# Fitting an antibody to a DUF1902 protein

How does an antibody grip a surface that mixes acidic side chains, glycine-containing loops and hydrophobic patches? Nonpolar groups benefit from being covered, but charges and backbone groups give up water when buried and need new partners in return. That is the problem posed by this site on a DUF1902 domain-containing protein from Pseudonocardiaceae.

Target sequence: MNSTIAIMLQFDWGTGPFWVSVDGEIPYDCCPDEINEVVPLSDELIDAVAEWDERMQRTYNDDVPQDSGIQDPEEEARWKDEGRELARRLKAEVGADVRVEYAPLGGAVEIIEG

Starting antibody Fv: VH: QVQLQESGPGLVKPSETLSLTCTVSGGSVSSGGKNWGWIRQPPGKGLEWIGSIYYRGLAIYNPSLKSRVTISVDTSKNQFSLKMNSMTAADTAVYYCARMLKLYDYDSGNQISGYFPYWGQGTLVTVSS VL: QSALTQPPSVSGAPGQRVAISCTGSSADIGAGNLVHWYQQLPRTAPKLLIYGGSKRASGVPDRFSGSQSGTSASLVITGLQPEDEADYFCQSTESLSKRAVFGTGTKVTVL

The predicted pose of the binder on its target:
């Protein structure tokens, strides 16, 4: 029997950006160098997601965690839009059988249909 | 099933550095969702989180201990470790290593919360001259 | 950082109901941070009972239940058994700091 796979692209500090659910189970985070064990993705997409993730990961302020993040609102909005486009590319690569979602930082989960 | 075992000295002199190691079996220290933590409990008292190690080796520490604590991973030995400098009598405690998982709940609006479903048996560290 | 506040002790006879409160602030439980619960039998490591506010860990009897609202969470044990005599701790994780915060602990005594 085929497994039912869902993947959400979601940023959080200290986690890998792919969140994988198999057969409706609680999602787990999966880093760029492990995602191919779940679904085959192009190296180009994996690298793009990794670079997108790293740009926000390095904003973590361990002295004052509340100050973490991209400080320029226009730059933050572009980063969120890039994440949405990466989720669309992810959906295009995995096809109709894998549910894909995007959770923009601070926003509601979006279903990515194609 | 994942199993955790602490190892290290049971006695440390004041001002010296504590070094503890947690050996992971039944799973890889480097496999997906790889968050690990150290928690301590002074005798007869409550639990105090020391720190956790996250994605790609990012470590987050209890602010009250941060200046003297380091957590690291050794993938070749399937272990993670705790170093704590400048030990005092107040640091006498049982030290636990633990696996940390992250709860993601669609119903509660993308909340991510760390919790500890797997613990080592604990090792007592006494700080005494 | 402040611990989550729990009563130092509660007690009950076998078969009775006991409840353990876990009180935080607007910065932890009141911010929507989920609460987890652990049982610690004497001279043993803590064992996960409840996670995500109300979900039971594998193998935990349904006489254990959890809930949370506002700045508080509650663990309820119904049908109290002698083997439930233990220490109980709540725990949450602060949103941005990612700091785990444990409660002060509650000793449950079975009379």
């Amino acid at each position: 029997m085929n497994s039912t796979i869902a993947i959400m692209l979601q940023f959080d500090w200290g986690t890998g950006p792919f969140w994988v659910s198999v057969d409706g189970e609680i999602p787990y985070d999966c880093c760029p160098d492990e995602i191919n064990e779940v679904v085959p993705l192009s190296d180009e997409l994996i690298d793009a997601v990794a670079e997108w993730d790293e740009r926000m990961q390095r904003t973590y302020n361990d002295d004052v965690p509340q100050d973490s993040g991209i400080q320029d609102p226009e730059e933050e909005a572009r980063w969120k839009d890039e994440g949405r486009e990466l989720a669309r590319r992810l959906k295009a690569e995995v096809g109709a059988d894998v549910r894909v979602e995007y959770a923009p930082l601070g926003g509601a989960v979006e279903i990515i249909e194609g | 099933q994942v199993q955790l075992q602490e190892s290290g000295p049971g006695l440390v002199k004041p001002s010296e550095t504590l070094s503890l190691t947690c050996t992971v079996s039944g799973g890889s220290v480097s496999s997906g969702g790889k968050n690990w933590g150290w928690i301590r409990q002074p005798p007869g008292k409550g639990l105090e989180w020391i720190g956790s190690i996250y994605y790609r080796g990012l470590a987050i520490y209890n602010p009250s201990l941060k200046s003297r604590v380091t957590i690291s991973v050794d993938t070749s030995k399937n272990q993670f470790s705790l170093k704590m400098n400048s030990m005092t009598a107040a640091d006498t405690a049982v030290y636990y290593c633990a696996r940390m998982l992250k709860l993601y709940d669609y119903d509660s609006g993308n909340q991510i919360s760390g919790y500890f479903p797997y613990w080592g048996q604990g090792t007592l560290v006494t700080v005494s001259s | 950082q402040s611990a989550l506040t729990q009563p130092p002790s509660v007690s009950g006879a076998p078969g009775q109901r006991v409840a353990i409160s876990c009180t935080g602030s607007s910065a932890d439980i009141g911010a929507g941070n989920l609460v987890h619960w652990y049982q610690q039998l004497p001279r043993t490591a803590p064992k996960l009972l409840i996670y995500g506010g109300s979900k039971r860990a594998s193998g935990v009897p349904d006489r254990f239940s959890g809930s949370q609202s506002g700045t508080s969470a509650s663990l309820v044990i119904t049908g109290l058994q002698p083997e439930d005599e233990a220490d109980y701790f709540c725990q949450s994780t602060e949103s941005l700091s990612k700091r785990a915060v444990f409660g002060t602990g509650t000793k449950v005594t079975v009379l």

All structures and binding outcomes here are computational estimates, and none has been measured. Residues are numbered sequentially along each chain, without an antibody numbering scheme. Each design adds substitutions to the current lead, the best design so far, and is compared with it. The starting antibody is the first lead.

## The heavy-chain loops and light-chain CDR3

Design 1. What happens with heavy-chain Y54N and L58Q, both in CDR2?

Result: Predicted affinity falls sharply. In the current lead, heavy-chain Tyr54 rests against target Gly14, which heavy-chain Leu58 only grazes. The variant cannot be placed reliably on the target. Glycine leaves its backbone open to a flat ring, so losing the tyrosine is a plausible cause, though the substitutions are not tested separately.

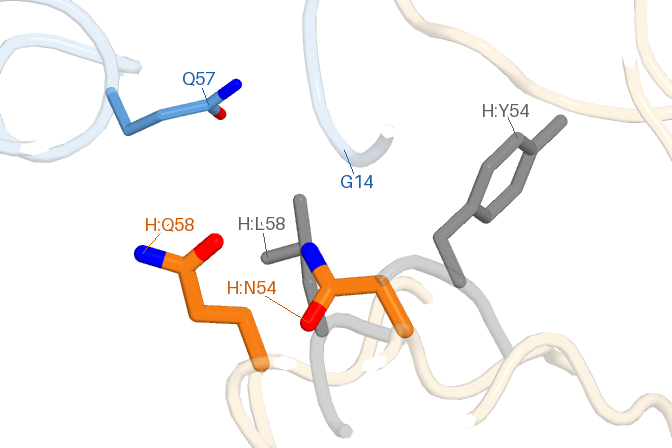
Heavy-chain Y54N and L58Q near target Gly14 and Gln57, with old side chains gray, new ones orange and target residues blue. The close-ups each come from a single predicted structure, whose polar contacts are dashed; the discussion ignores those that don't recur across predictions.

Design 2. How do heavy-chain S30T and N110T fare with light-chain K98Y?

Result: The set is predicted to weaken binding. Beforehand, light-chain Lys98 forms a salt bridge with target Asp12 and lies against target Trp13. Heavy-chain Asn110 hydrogen-bonds to the backbone of target Gly107, and heavy-chain Ser30 brushes target Glu34. The variant's placement is uncertain, but neutral tyrosine cannot reproduce the charge pair, which may contribute.

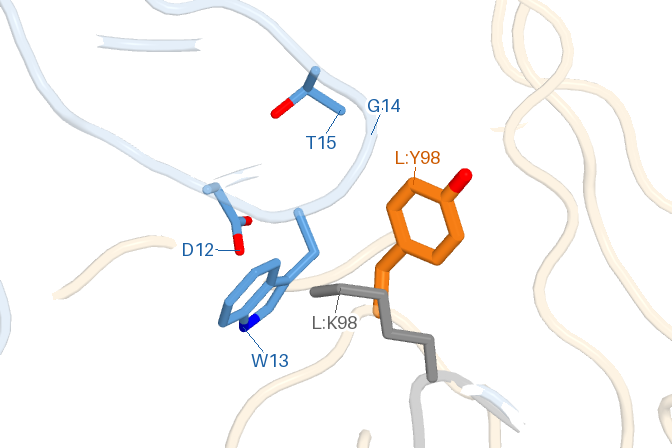
Light-chain K98Y beside the target loop from Asp12 to Thr15.

Design 3. What follows from heavy-chain S30E, Y55F and I60L?

Result: Predicted binding is reduced. Heavy-chain Tyr55 covers target Gly14, Thr15, Gly16 and Cys31, whereas phenylalanine sits against target Pro32. Heavy-chain Gly33 also loses its backbone hydrogen bond to target Asp29. The leucine keeps isoleucine's contact with target Tyr60, and the glutamate just reaches target Asp33. Shifted packing or neighboring negative charges could be responsible.

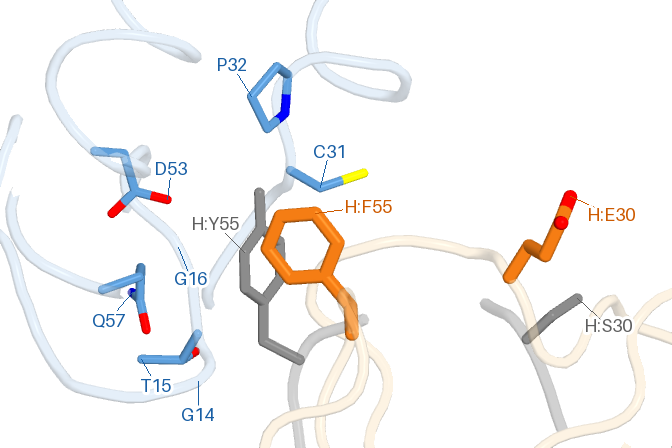
Heavy-chain Y55F and S30E with target Gly14 to Gly16, Cys31 and Pro32.

Design 4. What about heavy-chain S30I and Y55E with light-chain L96Y?

Result: Predicted binding is essentially unchanged, and the current lead stays. Heavy-chain Glu55 gives up the ring's packing and sits near the like charges of target Asp33 and Glu34, while heavy-chain Ile30 finds no lasting partner. At light-chain position 96, tyrosine turns a glancing touch into packing against target Pro65 and Gln66. A gain there may offset a loss in the heavy chain.

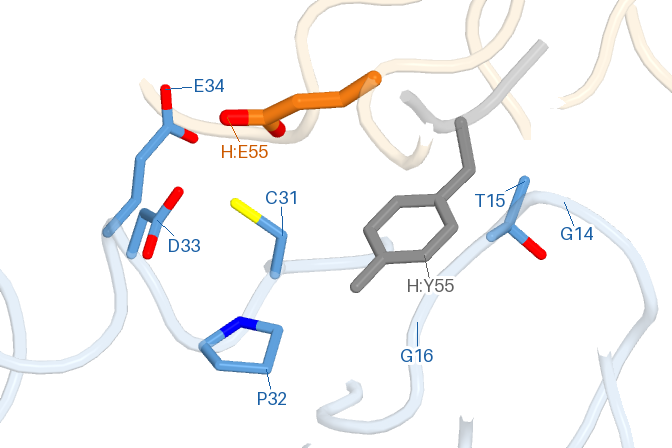
Heavy-chain Y55E with target Gly14 to Gly16 and Cys31 to Glu34.

Design 5. How does the complex respond to heavy-chain Y54Q and Y106L with light-chain K98W?

Result: The combination is predicted to destabilize it severely. It removes the heavy-chain ring on target Gly14, the hydrogen bond from heavy-chain Tyr106 to target Glu101, and the light-chain charge paired with target Asp12. No dependable bound structure emerges, so any of these losses could matter.

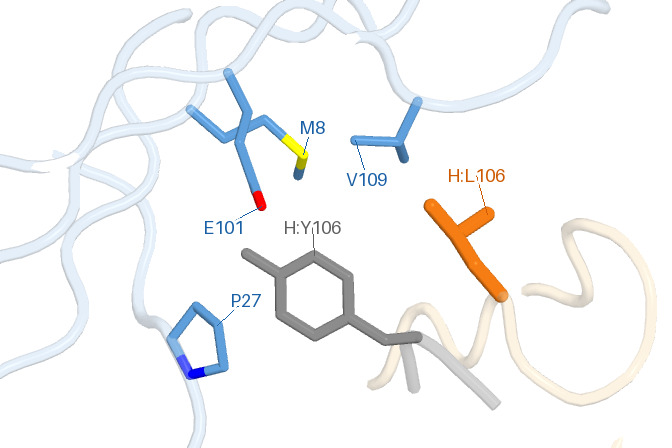
Heavy-chain Y106L, laid onto the earlier design's pose, near target Met8, Pro27, Glu101 and Val109.

Design 6. What do heavy-chain I60L and N110Q do?

Result: Predicted affinity falls. Leucine still meets target Tyr60, but glutamine, one methylene longer than asparagine, loses the hydrogen bond to target Gly107 and settles on nothing else. Backbone hydrogen bonds demand precise geometry, which may explain the loss, although the leucine cannot be ruled out.

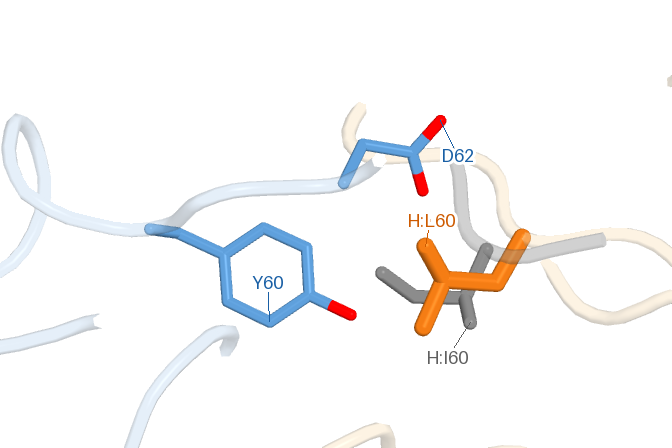
Heavy-chain I60L beside target Tyr60 and Asp62.

Design 7. Where do heavy-chain G33V, Y55R and Y106F lead?

Result: Together they are predicted to be damaging. The arginine forms salt bridges with target Asp29 and Glu34, and the phenylalanine packs broadly around target Met8 and Pro27. However, the valine lacks glycine's backbone hydrogen bond to target Asp29. The packing on target Gly14 to Gly16 and the hydrogen bond to target Glu101 also disappear. The new contacts apparently do not repay these losses.

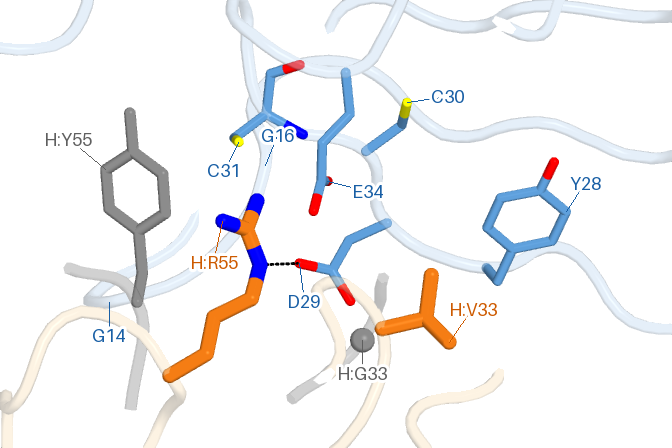
Heavy-chain Y55R and G33V near target Gly14, Asp29, Cys31 and Glu34.

## Around target Asp12, Trp19 and Asp29

Design 8. What comes of heavy-chain R56H and I112T?

Result: Predicted affinity rises, and this design becomes the current lead. Like isoleucine, heavy-chain Thr112 fits against target Asp12 and Trp19, but it also hydrogen-bonds to that aspartate. Threonine's hydroxyl and methyl plausibly suit a spot where an acid adjoins a ring. The histidine gives up arginine's salt bridge to target Glu54, and heavy-chain Gly33 loses its backbone bond to target Asp29, while light-chain Arg99 gains a bond to the backbone of target Asp62. The improvement belongs to the pair of substitutions.

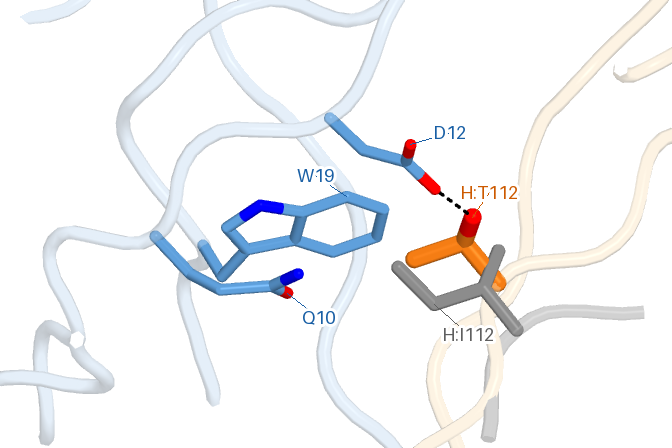
Heavy-chain I112T among target Gln10, Asp12 and Trp19.

Design 9. How do heavy-chain G32Y, Y54N and Y104W perform?

Result: They are predicted to weaken binding greatly. Heavy-chain Asn54 stays on target Gly14 and hydrogen-bonds to its backbone, while heavy-chain Tyr32 only skims target Asp29. The tryptophan keeps target Met8 and Gln10, adding a hydrogen bond to the latter, but trades target Trp19 and Pro27 for Val109. Heavy-chain Lys34 loses a salt bridge to target Glu34. These mixed changes do not clearly explain so large a fall, though designs 1 and 5 also lack heavy-chain Tyr54.

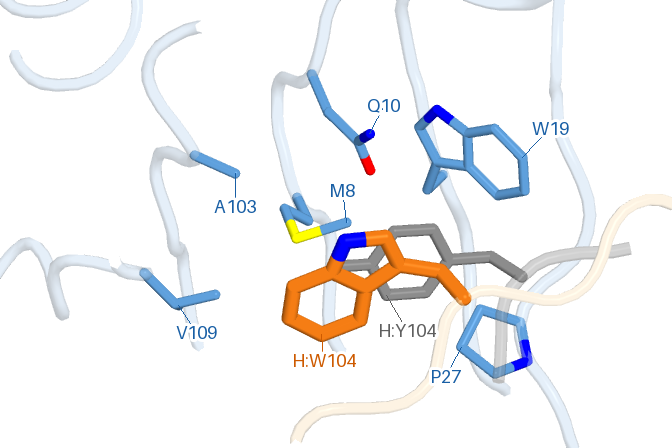
Heavy-chain Y104W with target Met8, Gln10, Trp19, Pro27 and Val109.

Design 10. What is the effect of heavy-chain G33S and L103I with light-chain L96H?

Result: Predicted binding is improved, and all three carry forward. Where glycine sits loosely, heavy-chain Ser33 hydrogen-bonds to both the backbone and the side chain of target Asp29. Heavy-chain Lys102 gains a salt bridge to the same aspartate, although heavy-chain Lys34 loses its bridge to target Glu34. The isoleucine and histidine preserve contacts with target Ile26 and Gln66, respectively. Better pairing around the aspartate is a likely explanation, but serine is not tested alone.

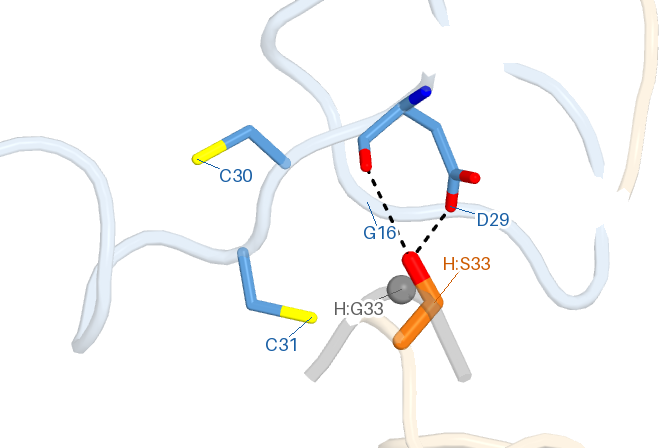
Heavy-chain G33S beside target Gly16 and Asp29 to Cys31.

## Along heavy-chain CDR3

Design 11. What happens with heavy-chain A59I, D105V and Y106R?

Result: The trio is predicted to stabilize the complex and joins the current lead. Heavy-chain Arg106 retains tyrosine's contact with target Val109 and adds a salt bridge to target Glu101, despite the nearby positive charge of target Arg99. Heavy-chain Tyr55 also gains contacts with target Gly14 and Gln57. Heavy-chain positions 59 and 105 make no persistent target contact before or after, yet they may help by shaping the loops or, for D105V, by removing a negative charge near an acidic surface.

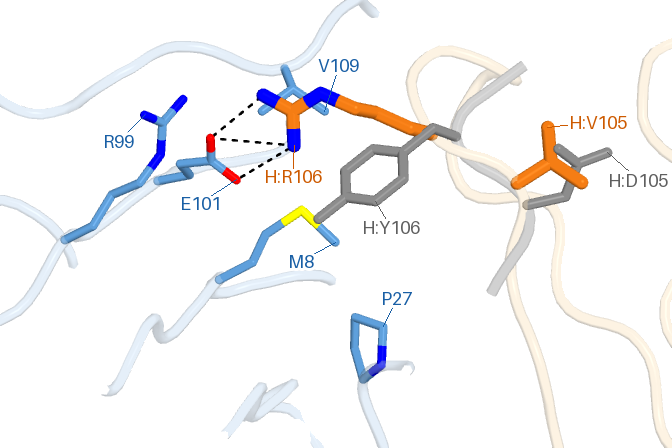
Heavy-chain Y106R and D105V with target Arg99, Glu101 and Val109.

Design 12. What about heavy-chain I103F and Y104A with light-chain Y51L?

Result: These are predicted to be tolerated, with no clear gain, and are not kept. Phenylalanine takes over isoleucine's contact with target Ile26, which the light-chain leucine now scarcely reaches. Alanine loses target Met8 but still touches target Trp19. Either the two tyrosine rings contribute little, or the phenylalanine compensates.

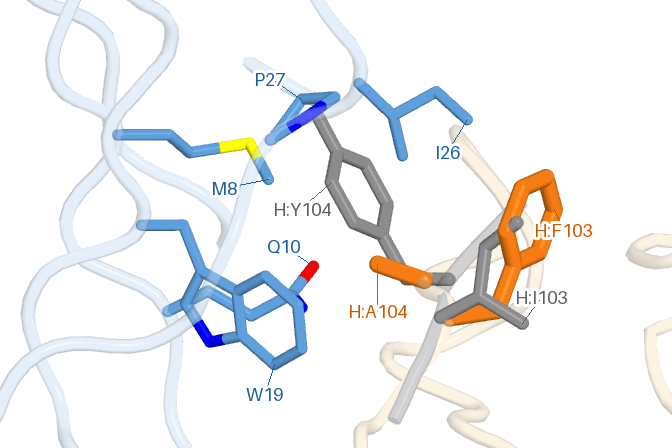
Heavy-chain Y104A and I103F near target Met8, Trp19 and Ile26.

Design 13. How does heavy-chain K102M fare with light-chain S97L?

Result: Predicted affinity falls steeply. Methionine keeps lysine's packing on target Thr15 but cannot form its salt bridge to target Asp29. Leucine stays against target Pro65, yet serine's backbone hydrogen bond to target Tyr60 is gone. Heavy-chain Tyr55 and Lys66 also lose polar links to target Asp53 and Asp63, respectively. Packing alone seems unable to replace these interactions.

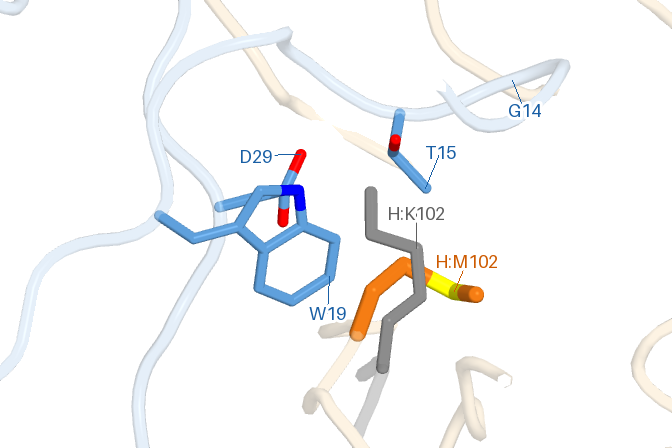
Heavy-chain K102M among target Gly14, Thr15, Trp19 and Asp29.

## The base of heavy-chain CDR3 and the interface rim

Design 14. What do heavy-chain L101D and light-chain G30D bring?

Result: Predicted binding is about the same, so the current lead stands. Neither position engages the target steadily, before or after. Heavy-chain Asn110 picks up contact with target Ala103, without evident benefit.

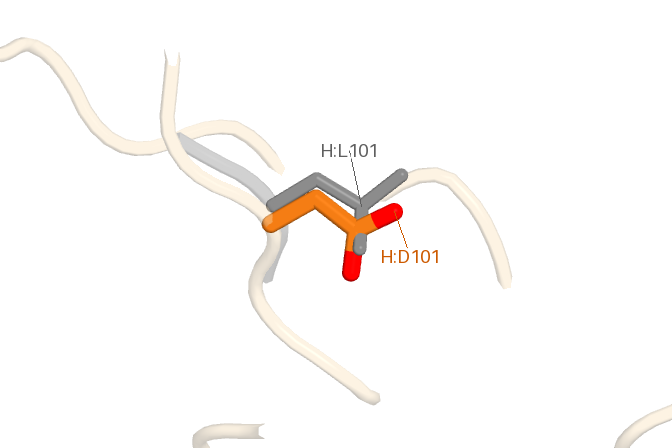
Heavy-chain L101D, with no target residue close enough to be drawn.

Design 15. What follows from heavy-chain M100I and light-chain K55Y?

Result: Predicted affinity holds roughly level, and neither is adopted. Heavy-chain position 100 still has no consistent target partner. The light-chain tyrosine leans on target Ile26 as lysine does, suggesting that either a ring or lysine's hydrocarbon stem can serve there.

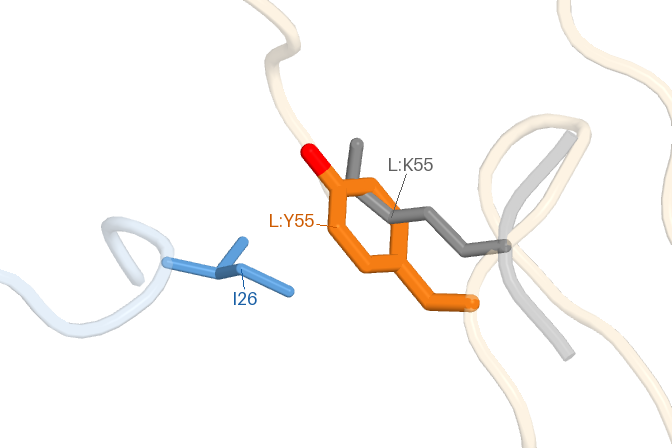
Light-chain K55Y beside target Ile26.

Design 16. How do heavy-chain G32M and light-chain R99Y affect the complex?

Result: The pair is predicted to be tolerated but does not displace the current lead. Methionine packs against target Cys31, which glycine hardly touches. Tyrosine forfeits arginine's salt bridge and hydrogen bond to target Asp62, while heavy-chain Lys66 gains a bond to that residue's backbone. The gains and losses may cancel.

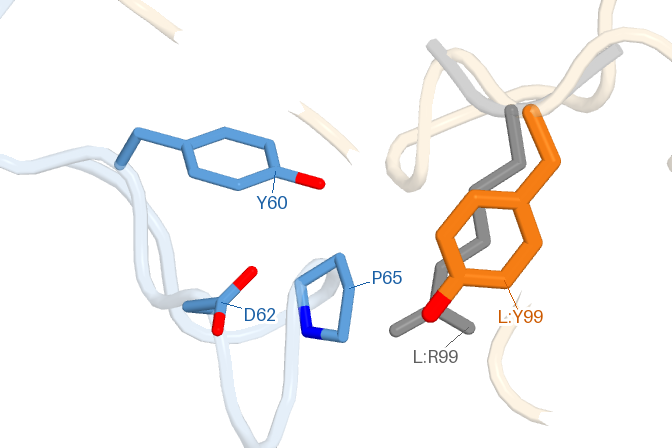
Light-chain R99Y near target Tyr60, Asp62 and Pro65.

## The whole interface

Design 11 is the best overall, with predicted binding greatly improved over the start and a confidently modelled interface. It carries heavy-chain G33S, R56H, A59I, L103I, D105V, Y106R and I112T, plus light-chain L96H.

Its sequence: VH: QVQLQESGPGLVKPSETLSLTCTVSGGSVSSGSKNWGWIRQPPGKGLEWIGSIYYHGLIIYNPSLKSRVTISVDTSKNQFSLKMNSMTAADTAVYYCARMLKIYVRDSGNQTSGYFPYWGQGTLVTVSS VL: QSALTQPPSVSGAPGQRVAISCTGSSADIGAGNLVHWYQQLPRTAPKLLIYGGSKRASGVPDRFSGSQSGTSASLVITGLQPEDEADYFCQSTESHSKRAVFGTGTKVTVL

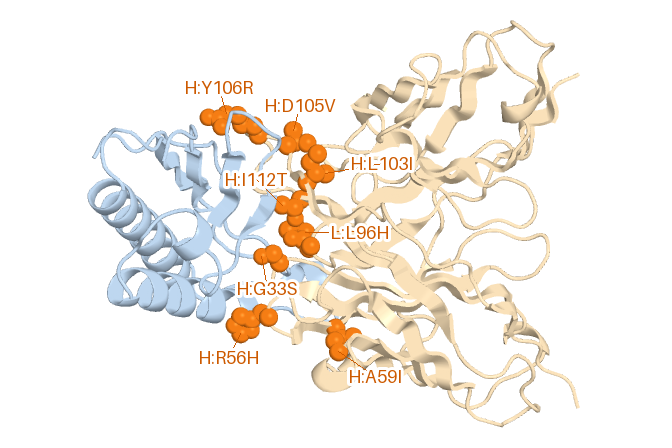
The final complex, with the target pale blue, the antibody pale orange and side chains that differ from the start as orange spheres.

The predictions favor well-placed partners for the target's acids. Positive side chains fit at heavy-chain 102 for target Asp29, heavy-chain 106 for target Glu101, heavy-chain 66 for target Asp62 and Asp63, and light-chain 98 for target Asp12. Small hydroxyl side chains suit heavy-chain 33 and 112.

They also favor keeping heavy-chain Tyr54 over target Gly14, heavy-chain Asn110 against the target backbone, and heavy-chain Ile60 and light-chain Ser97 beside target Tyr60. Heavy-chain Tyr55 packs extensively, although one combination tolerates its replacement. There is more freedom around target Ile26 and at heavy-chain 100 and 101.

Because every substitution comes in company, these preferences are inferences. Within that limit, the predictions argue against replacing heavy-chain Tyr54 with an amide side chain, removing the charge of heavy-chain Lys102 or light-chain Lys98, and assuming that a chemically similar side chain will preserve a hydrogen bond.